User: How can a binder grip a site made largely of strands, where greasy side chains lie among hydroxyls, charges and exposed backbone? The target is a DUF1652 domain-containing protein from Pseudomonas aeruginosa, and the design is an 83-residue minibinder.

Target: MRLTFEQARQLIEPSFSPFTCSCTRDRDGAMSSLLGNALTGTIEAFSTGIGTEQWRTPEAVTQLIRDLRLDIAP

Starting binder: DSSKSTTERIIELLRDYLAENPDSPAAPAFRRIAERLEEAHRAGEPFTLKDVKAEIARNTPPPLVAEALQIFADFLREVFSDQ

Computed backbone of the complex, before any changes:
Amino acid sequence: MRLTFEQARQLIEPSFSPFTCSCTRDRDGAMSSLLGNALTGTIEAFSTGIGTEQWRTPEAVTQLIRDLRLDIAP
Amino acid sequence: DSSKSTTERIIELLRDYLAENPDSPAAPAFRRIAERLEEAHRAGEPFTLKDVKAEIARNTPPPLVAEALQIFADFLREVFSDQ
């Protein structure tokens, strides 16, 4: 099953609570994400150039969330 | 008002900063980041905060690394809050 960007965003953004997560889609279909820590005001992670294949299915989204969590600090 | 990608907006902020602050201790790192970000965008490859931190660490005097990171973080906040 293929997800729309909005469906993918609704799976991804809540997955990092209490960190904030903002996902945007560029016009070429690539996704960018920014994970922030509202308590400290710091940026925890950032990525651009996330290809459509990384969010177009629920299985891909699950793996993307794991990958983004690995970017949050050592 | 054209539809700029996240990458293009970050590069624009970097270029504006470099024009206003050519002698900043962050400038060498920001030049490299802009180059790598353009390359990644052209290649369709991801670019991450770890890439940013690597260039800042490589190109910035150690006592000033935190300041350079804070400046870049402010660029990210601006880009993502204006979406």

Expert: It starts with hydrogen bonds and packing. Binder Phe47 and Leu49 pair backbones with target Thr48 and Phe46, while binder Ile10, Leu76 and Phe80 together cover a hydrophobic patch of target Leu34, Ile43 and Phe46. Every binding verdict here, like every structure, comes from prediction rather than measurement.

User: What is your verdict on glutamine in place of binder Glu8, tyrosine in place of Phe47 and proline in place of Ala73: help, hindrance or neither?

Expert: A large predicted hindrance. No reliable pose emerges, so contacts cannot explain it. Proline may disrupt the binder's fourth helix, but this step does not isolate it.

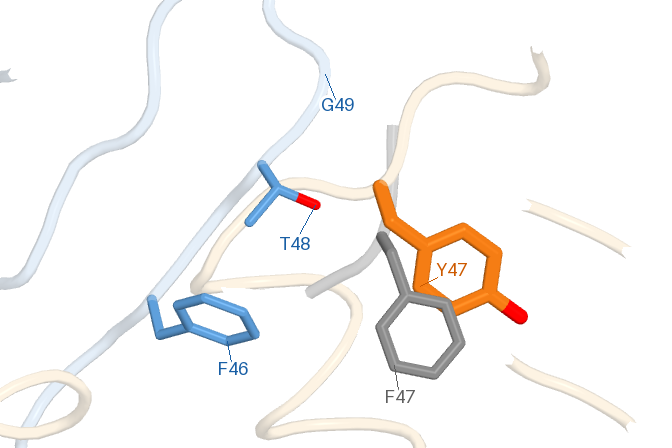
Tyrosine in place of Phe47, overlaid on the earlier pose near target Phe46, Thr48 and Gly49, with the old side chain gray, the new orange and the target blue. The close-ups each come from a single predicted structure, whose polar contacts are dashed; the text goes by what most predictions agree on, which may be fewer bonds.

User: Will valine in place of Glu8, phenylalanine in place of Leu49 and isoleucine in place of Leu76 make binding worse?

Expert: No, predicted binding is about equal. Binder Phe49 reaches target Ile43, but position 76 loses target Leu34 and binder Ile10 leaves target Phe46, perhaps cancelling the gain.

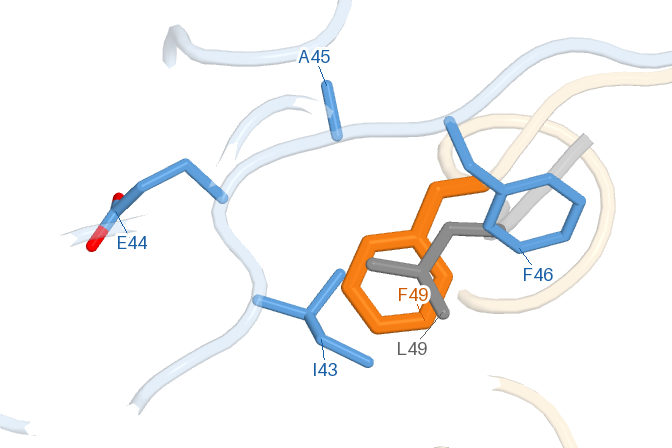
Phenylalanine in place of Leu49, beside target Ile43, Ala45 and Phe46.

User: Describe the change in predicted affinity with arginine in place of Glu45 and valine in place of Pro46.

Expert: It rises sharply, making this the running best. Proline only grazed the target, whereas valine rests against target Ile50; position 45 stays peripheral. The new hydrophobic contact plausibly helps, though either replacement could contribute.

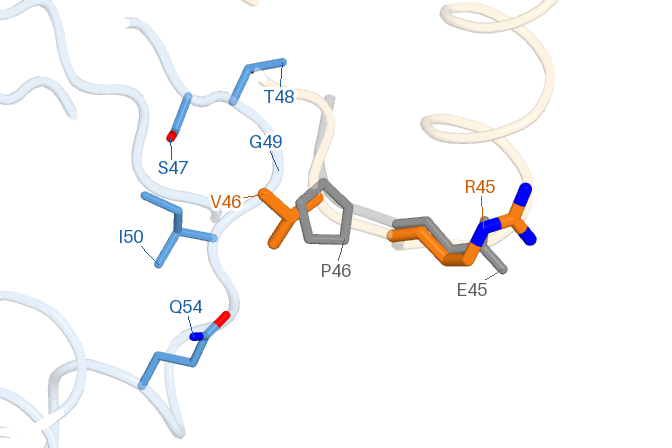
Valine in place of Pro46 and arginine in place of Glu45, near target Thr48, Gly49 and Ile50.

User: Is binding preserved, improved or reduced with phenylalanine in place of Thr6 and tyrosine in place of binder Thr48?

Expert: Reduced, in the prediction. Tyrosine adds packing against target Ser47 and Asp71, but phenylalanine gives up threonine's side-chain hydrogen bonds to target Asp26 and Ser32. Either ring may be too bulky.

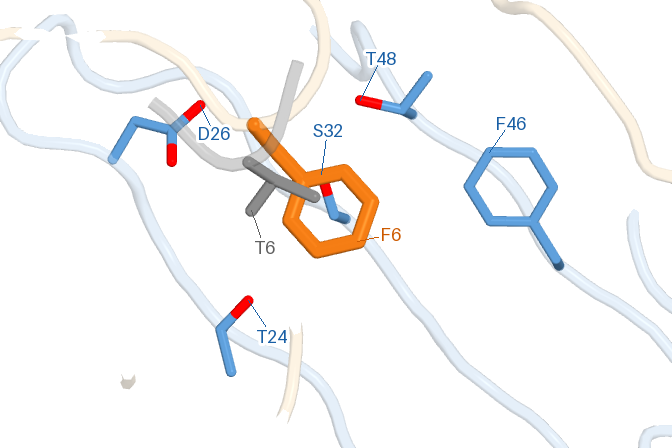
Phenylalanine in place of Thr6, near target Asp26 and Ser32.

User: Do asparagine in place of Thr6, arginine in place of Ile10 and aspartate in place of Lys50 reduce affinity?

Expert: Yes, predicted affinity drops steeply. Asparagine loses target Ser32, and arginine trades packing against target Phe46 for hydrogen bonds. Aspartate puts a negative charge near target Asp71, probably repelling it.

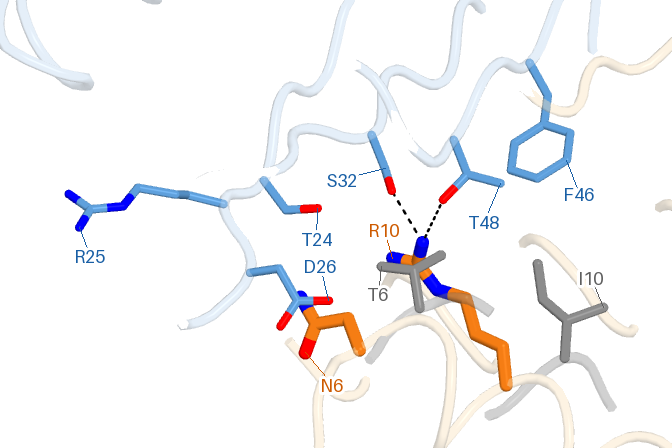
Asparagine in place of Thr6 and arginine in place of Ile10, near target Asp26, Ser32 and Phe46.

User: Are alanine in place of Arg45, glutamate in place of Lys50 and asparagine in place of Gln83 a help, a hindrance or neither?

Expert: A predicted hindrance. Binder position 50 loses target Leu70 and Asp71, position 83 loses target Thr24, and binder Val46 slips off target Ile50. Any of these losses could matter.

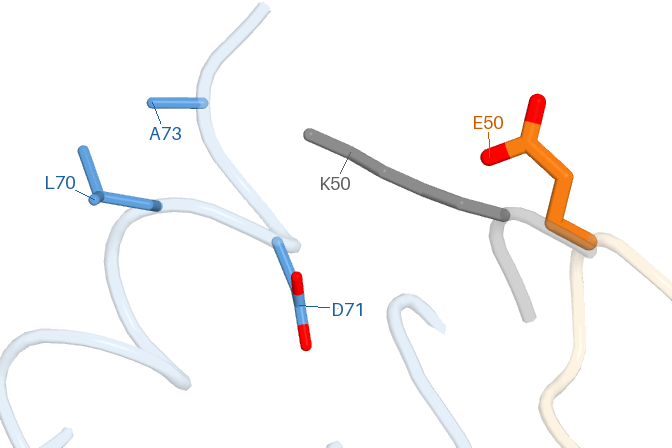
Glutamate in place of Lys50, near target Leu70 and Asp71.

User: Is the variant with methionine in place of Phe80 going to bind worse?

Expert: No, it is predicted to bind better, and becomes the running best. Methionine meets the same target residues: Ser32, Ser33, Leu34 and Phe46. Its flexible chain may fit them more comfortably than a rigid ring. Binder Thr48 also settles against target Ser47.

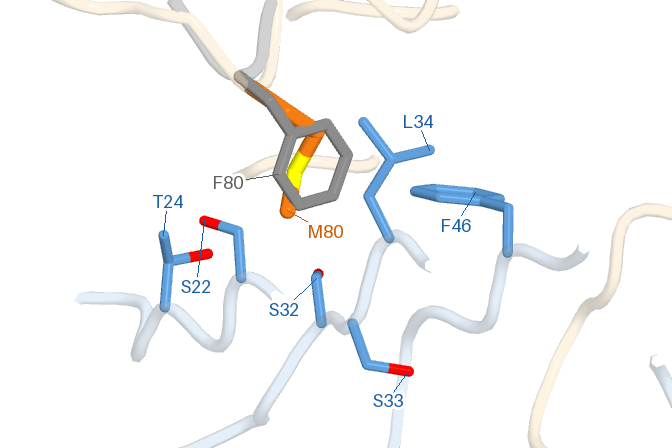
Methionine in place of Phe80, beside target Ser32, Ser33, Leu34 and Phe46.

User: How does predicted affinity change with alanine in place of Arg45 and tyrosine in place of Val46?

Expert: It falls sharply. Tyrosine keeps target Ile50 and adds Gly49 and Gln54, but binder Leu76 loses target Leu34. The ring may shift the binder, although losing arginine could also count.

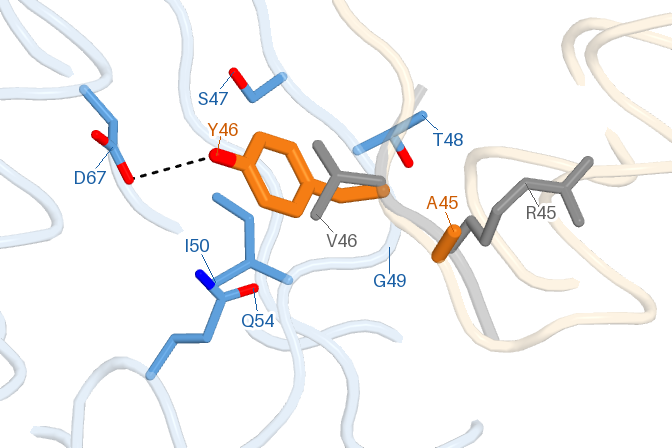
Tyrosine in place of Val46 and alanine in place of Arg45, near target Gly49, Ile50 and Gln54.

User: Is binding preserved, improved or reduced with only arginine in place of Ile10?

Expert: Greatly reduced, as modelled. Arginine forms hydrogen bonds to target Ser32 and Thr48 but abandons target Phe46. Those bonds apparently cannot repay the lost hydrophobic packing and the cost of partly burying a charge.

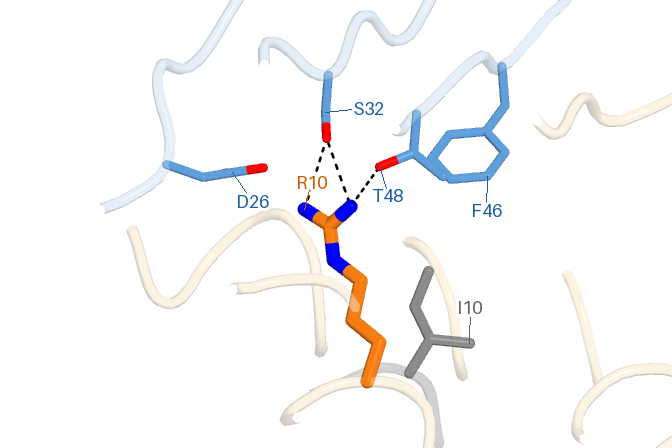
Arginine in place of Ile10, near target Ser32, Phe46 and Thr48.

User: Do valine in place of Thr6, alanine in place of Thr7 and isoleucine in place of Leu76 reduce affinity?

Expert: No, they raise predicted affinity, and all three join the running best. Valine, shaped like threonine but nonpolar, sheds the side-chain hydrogen bonds, keeps the backbone bond to target Asp26 and reaches target Phe46. That may explain the gain, but the other replacements could contribute despite keeping the same neighbours.

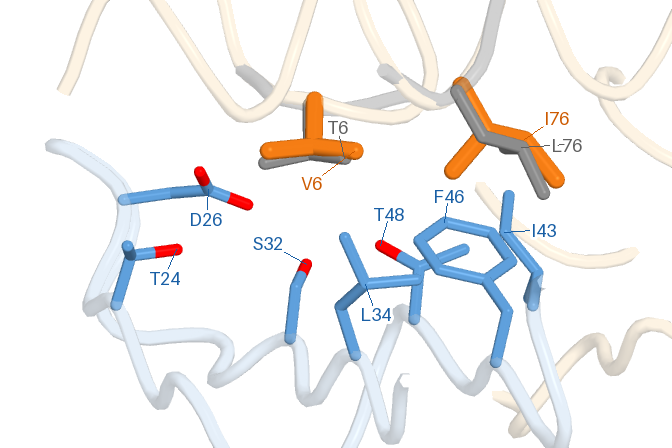
Valine in place of Thr6 and isoleucine in place of Leu76, near target Ser32, Leu34, Ile43 and Phe46.

User: What is your verdict on arginine in place of Val6 and glutamate in place of Ala7?

Expert: A hindrance to predicted binding. Both add hydrogen bonds, but arginine loses target Phe46 and glutamate approaches the like charge of target Asp26, probably a poor exchange.

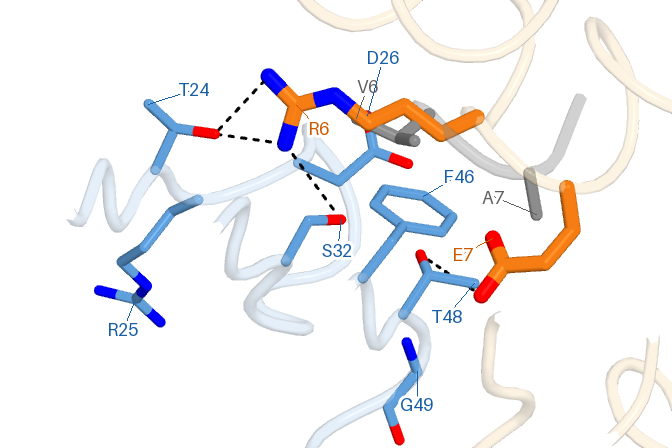
Arginine in place of Val6 and glutamate in place of Ala7, near target Asp26, Ser32 and Thr48.

User: Will threonine in place of Ser5 and tyrosine in place of Leu49 worsen binding?

Expert: No, computed binding is about equal, so the running best stands. Threonine still leans on target Asp26. Tyrosine adds target Ile43 and retains the backbone pairing with target Phe46, which may matter more.

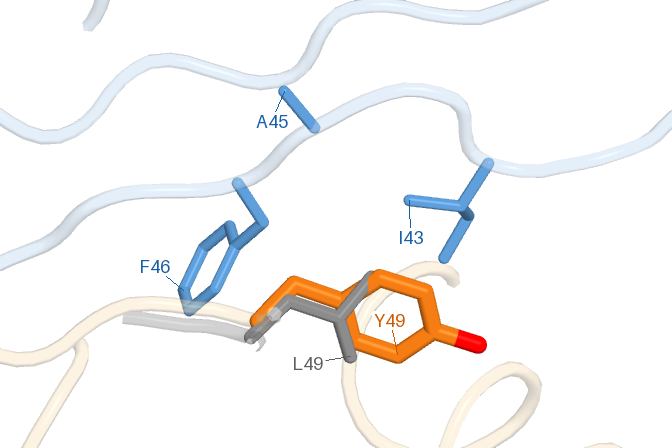
Tyrosine in place of Leu49, beside target Ile43, Ala45 and Phe46.

User: Describe the effect of arginine in place of Ser2.

Expert: Predicted affinity holds steady, and the replacement is not kept. Serine only brushed target Arg27, and arginine finds no lasting partner.

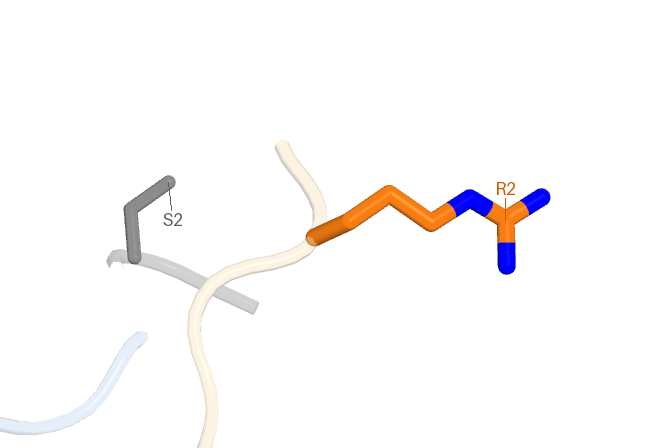
Arginine in place of Ser2, with the old binder overlaid on the new pose and no target residue close enough to draw.

User: Is binding preserved, improved or reduced with tyrosine in place of Val46 and alanine in place of Leu49?

Expert: Predicted binding is greatly reduced. Tyrosine again spreads across target Gly49, Ile50 and Gln54, and alanine keeps the backbone pairing. However, binder Val6 and Ile10 leave target Phe46, and binder Ile76 leaves target Leu34, suggesting a shift that new contacts elsewhere cannot offset.

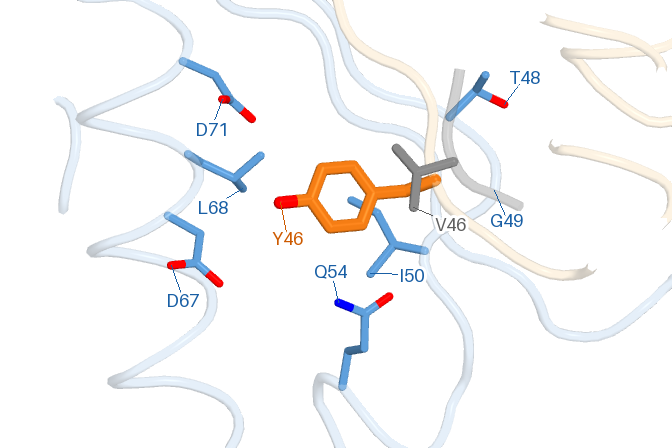
Tyrosine in place of Val46, near target Gly49, Ile50 and Gln54.

User: Do asparagine in place of Val6, phenylalanine in place of Val46 and valine in place of Ile76 reduce affinity?

Expert: Yes, by a large predicted margin. Phenylalanine adds target Gly49, but asparagine loses target Phe46 and the shorter valine loses target Leu34. Thinner coverage of the hydrophobic patch is a plausible cause.

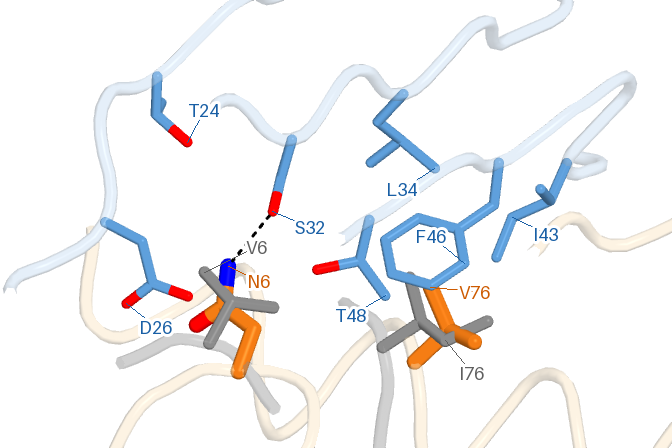
Asparagine in place of Val6 and valine in place of Ile76, near target Ser32, Leu34 and Phe46.

User: Do phenylalanine in place of Val6 and isoleucine in place of binder Thr48 help, hinder or neither?

Expert: They greatly hinder predicted binding. Isoleucine adds target Asp71 and phenylalanine keeps valine's partners, yet binder Ile10 and Met80 both lose target Phe46. The larger ring may crowd them out.

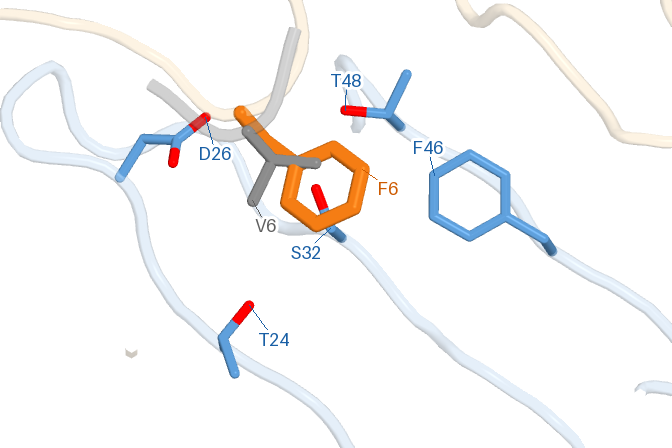
Phenylalanine in place of Val6, near target Asp26, Ser32 and Phe46.

User: Which design comes out best, and what does this target want?

Expert: The design from the tenth step, with Val6, Ala7, Arg45, Val46, Ile76 and Met80, is predicted to bind far better than the start.

Final binder: DSSKSVAERIIELLRDYLAENPDSPAAPAFRRIAERLEEAHRAGRVFTLKDVKAEIARNTPPPLVAEALQIFADFIREVMSDQ

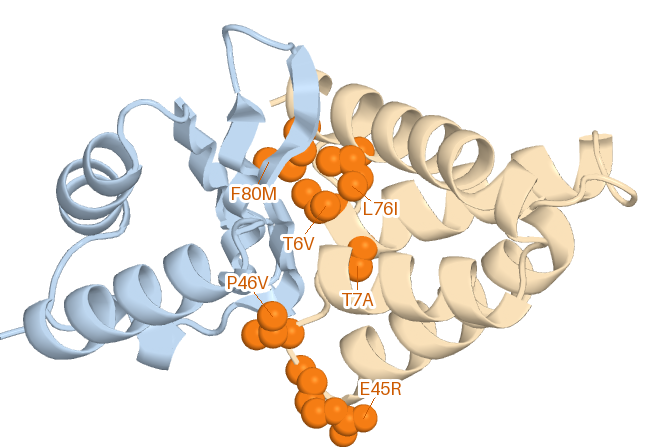
The final complex, with the target pale blue, the binder pale orange and side chains that differ from the start as orange spheres.

The predictions favor moderately sized nonpolar side chains over target Leu34, Ile43 and Phe46. The clearest cases are binder Ile10 and Met80, while support for Val6 and Ile76 comes from combined replacements, as does that for Val46 against target Ile50.

They also favor keeping the backbone pairing at binder positions 47 and 49, where 49 appears to tolerate an aromatic ring, and keeping binder Lys50, which forms a salt bridge with target Asp71.

They argue against arginine at binder position 10. Less certainly, since other replacements came along, they disfavor aromatic rings at 6 or 46, asparagine or arginine at 6, and acidic side chains near target Asp26 or Asp71. Extra hydrogen bonds do not appear worth losing the hydrophobic packing on target Phe46.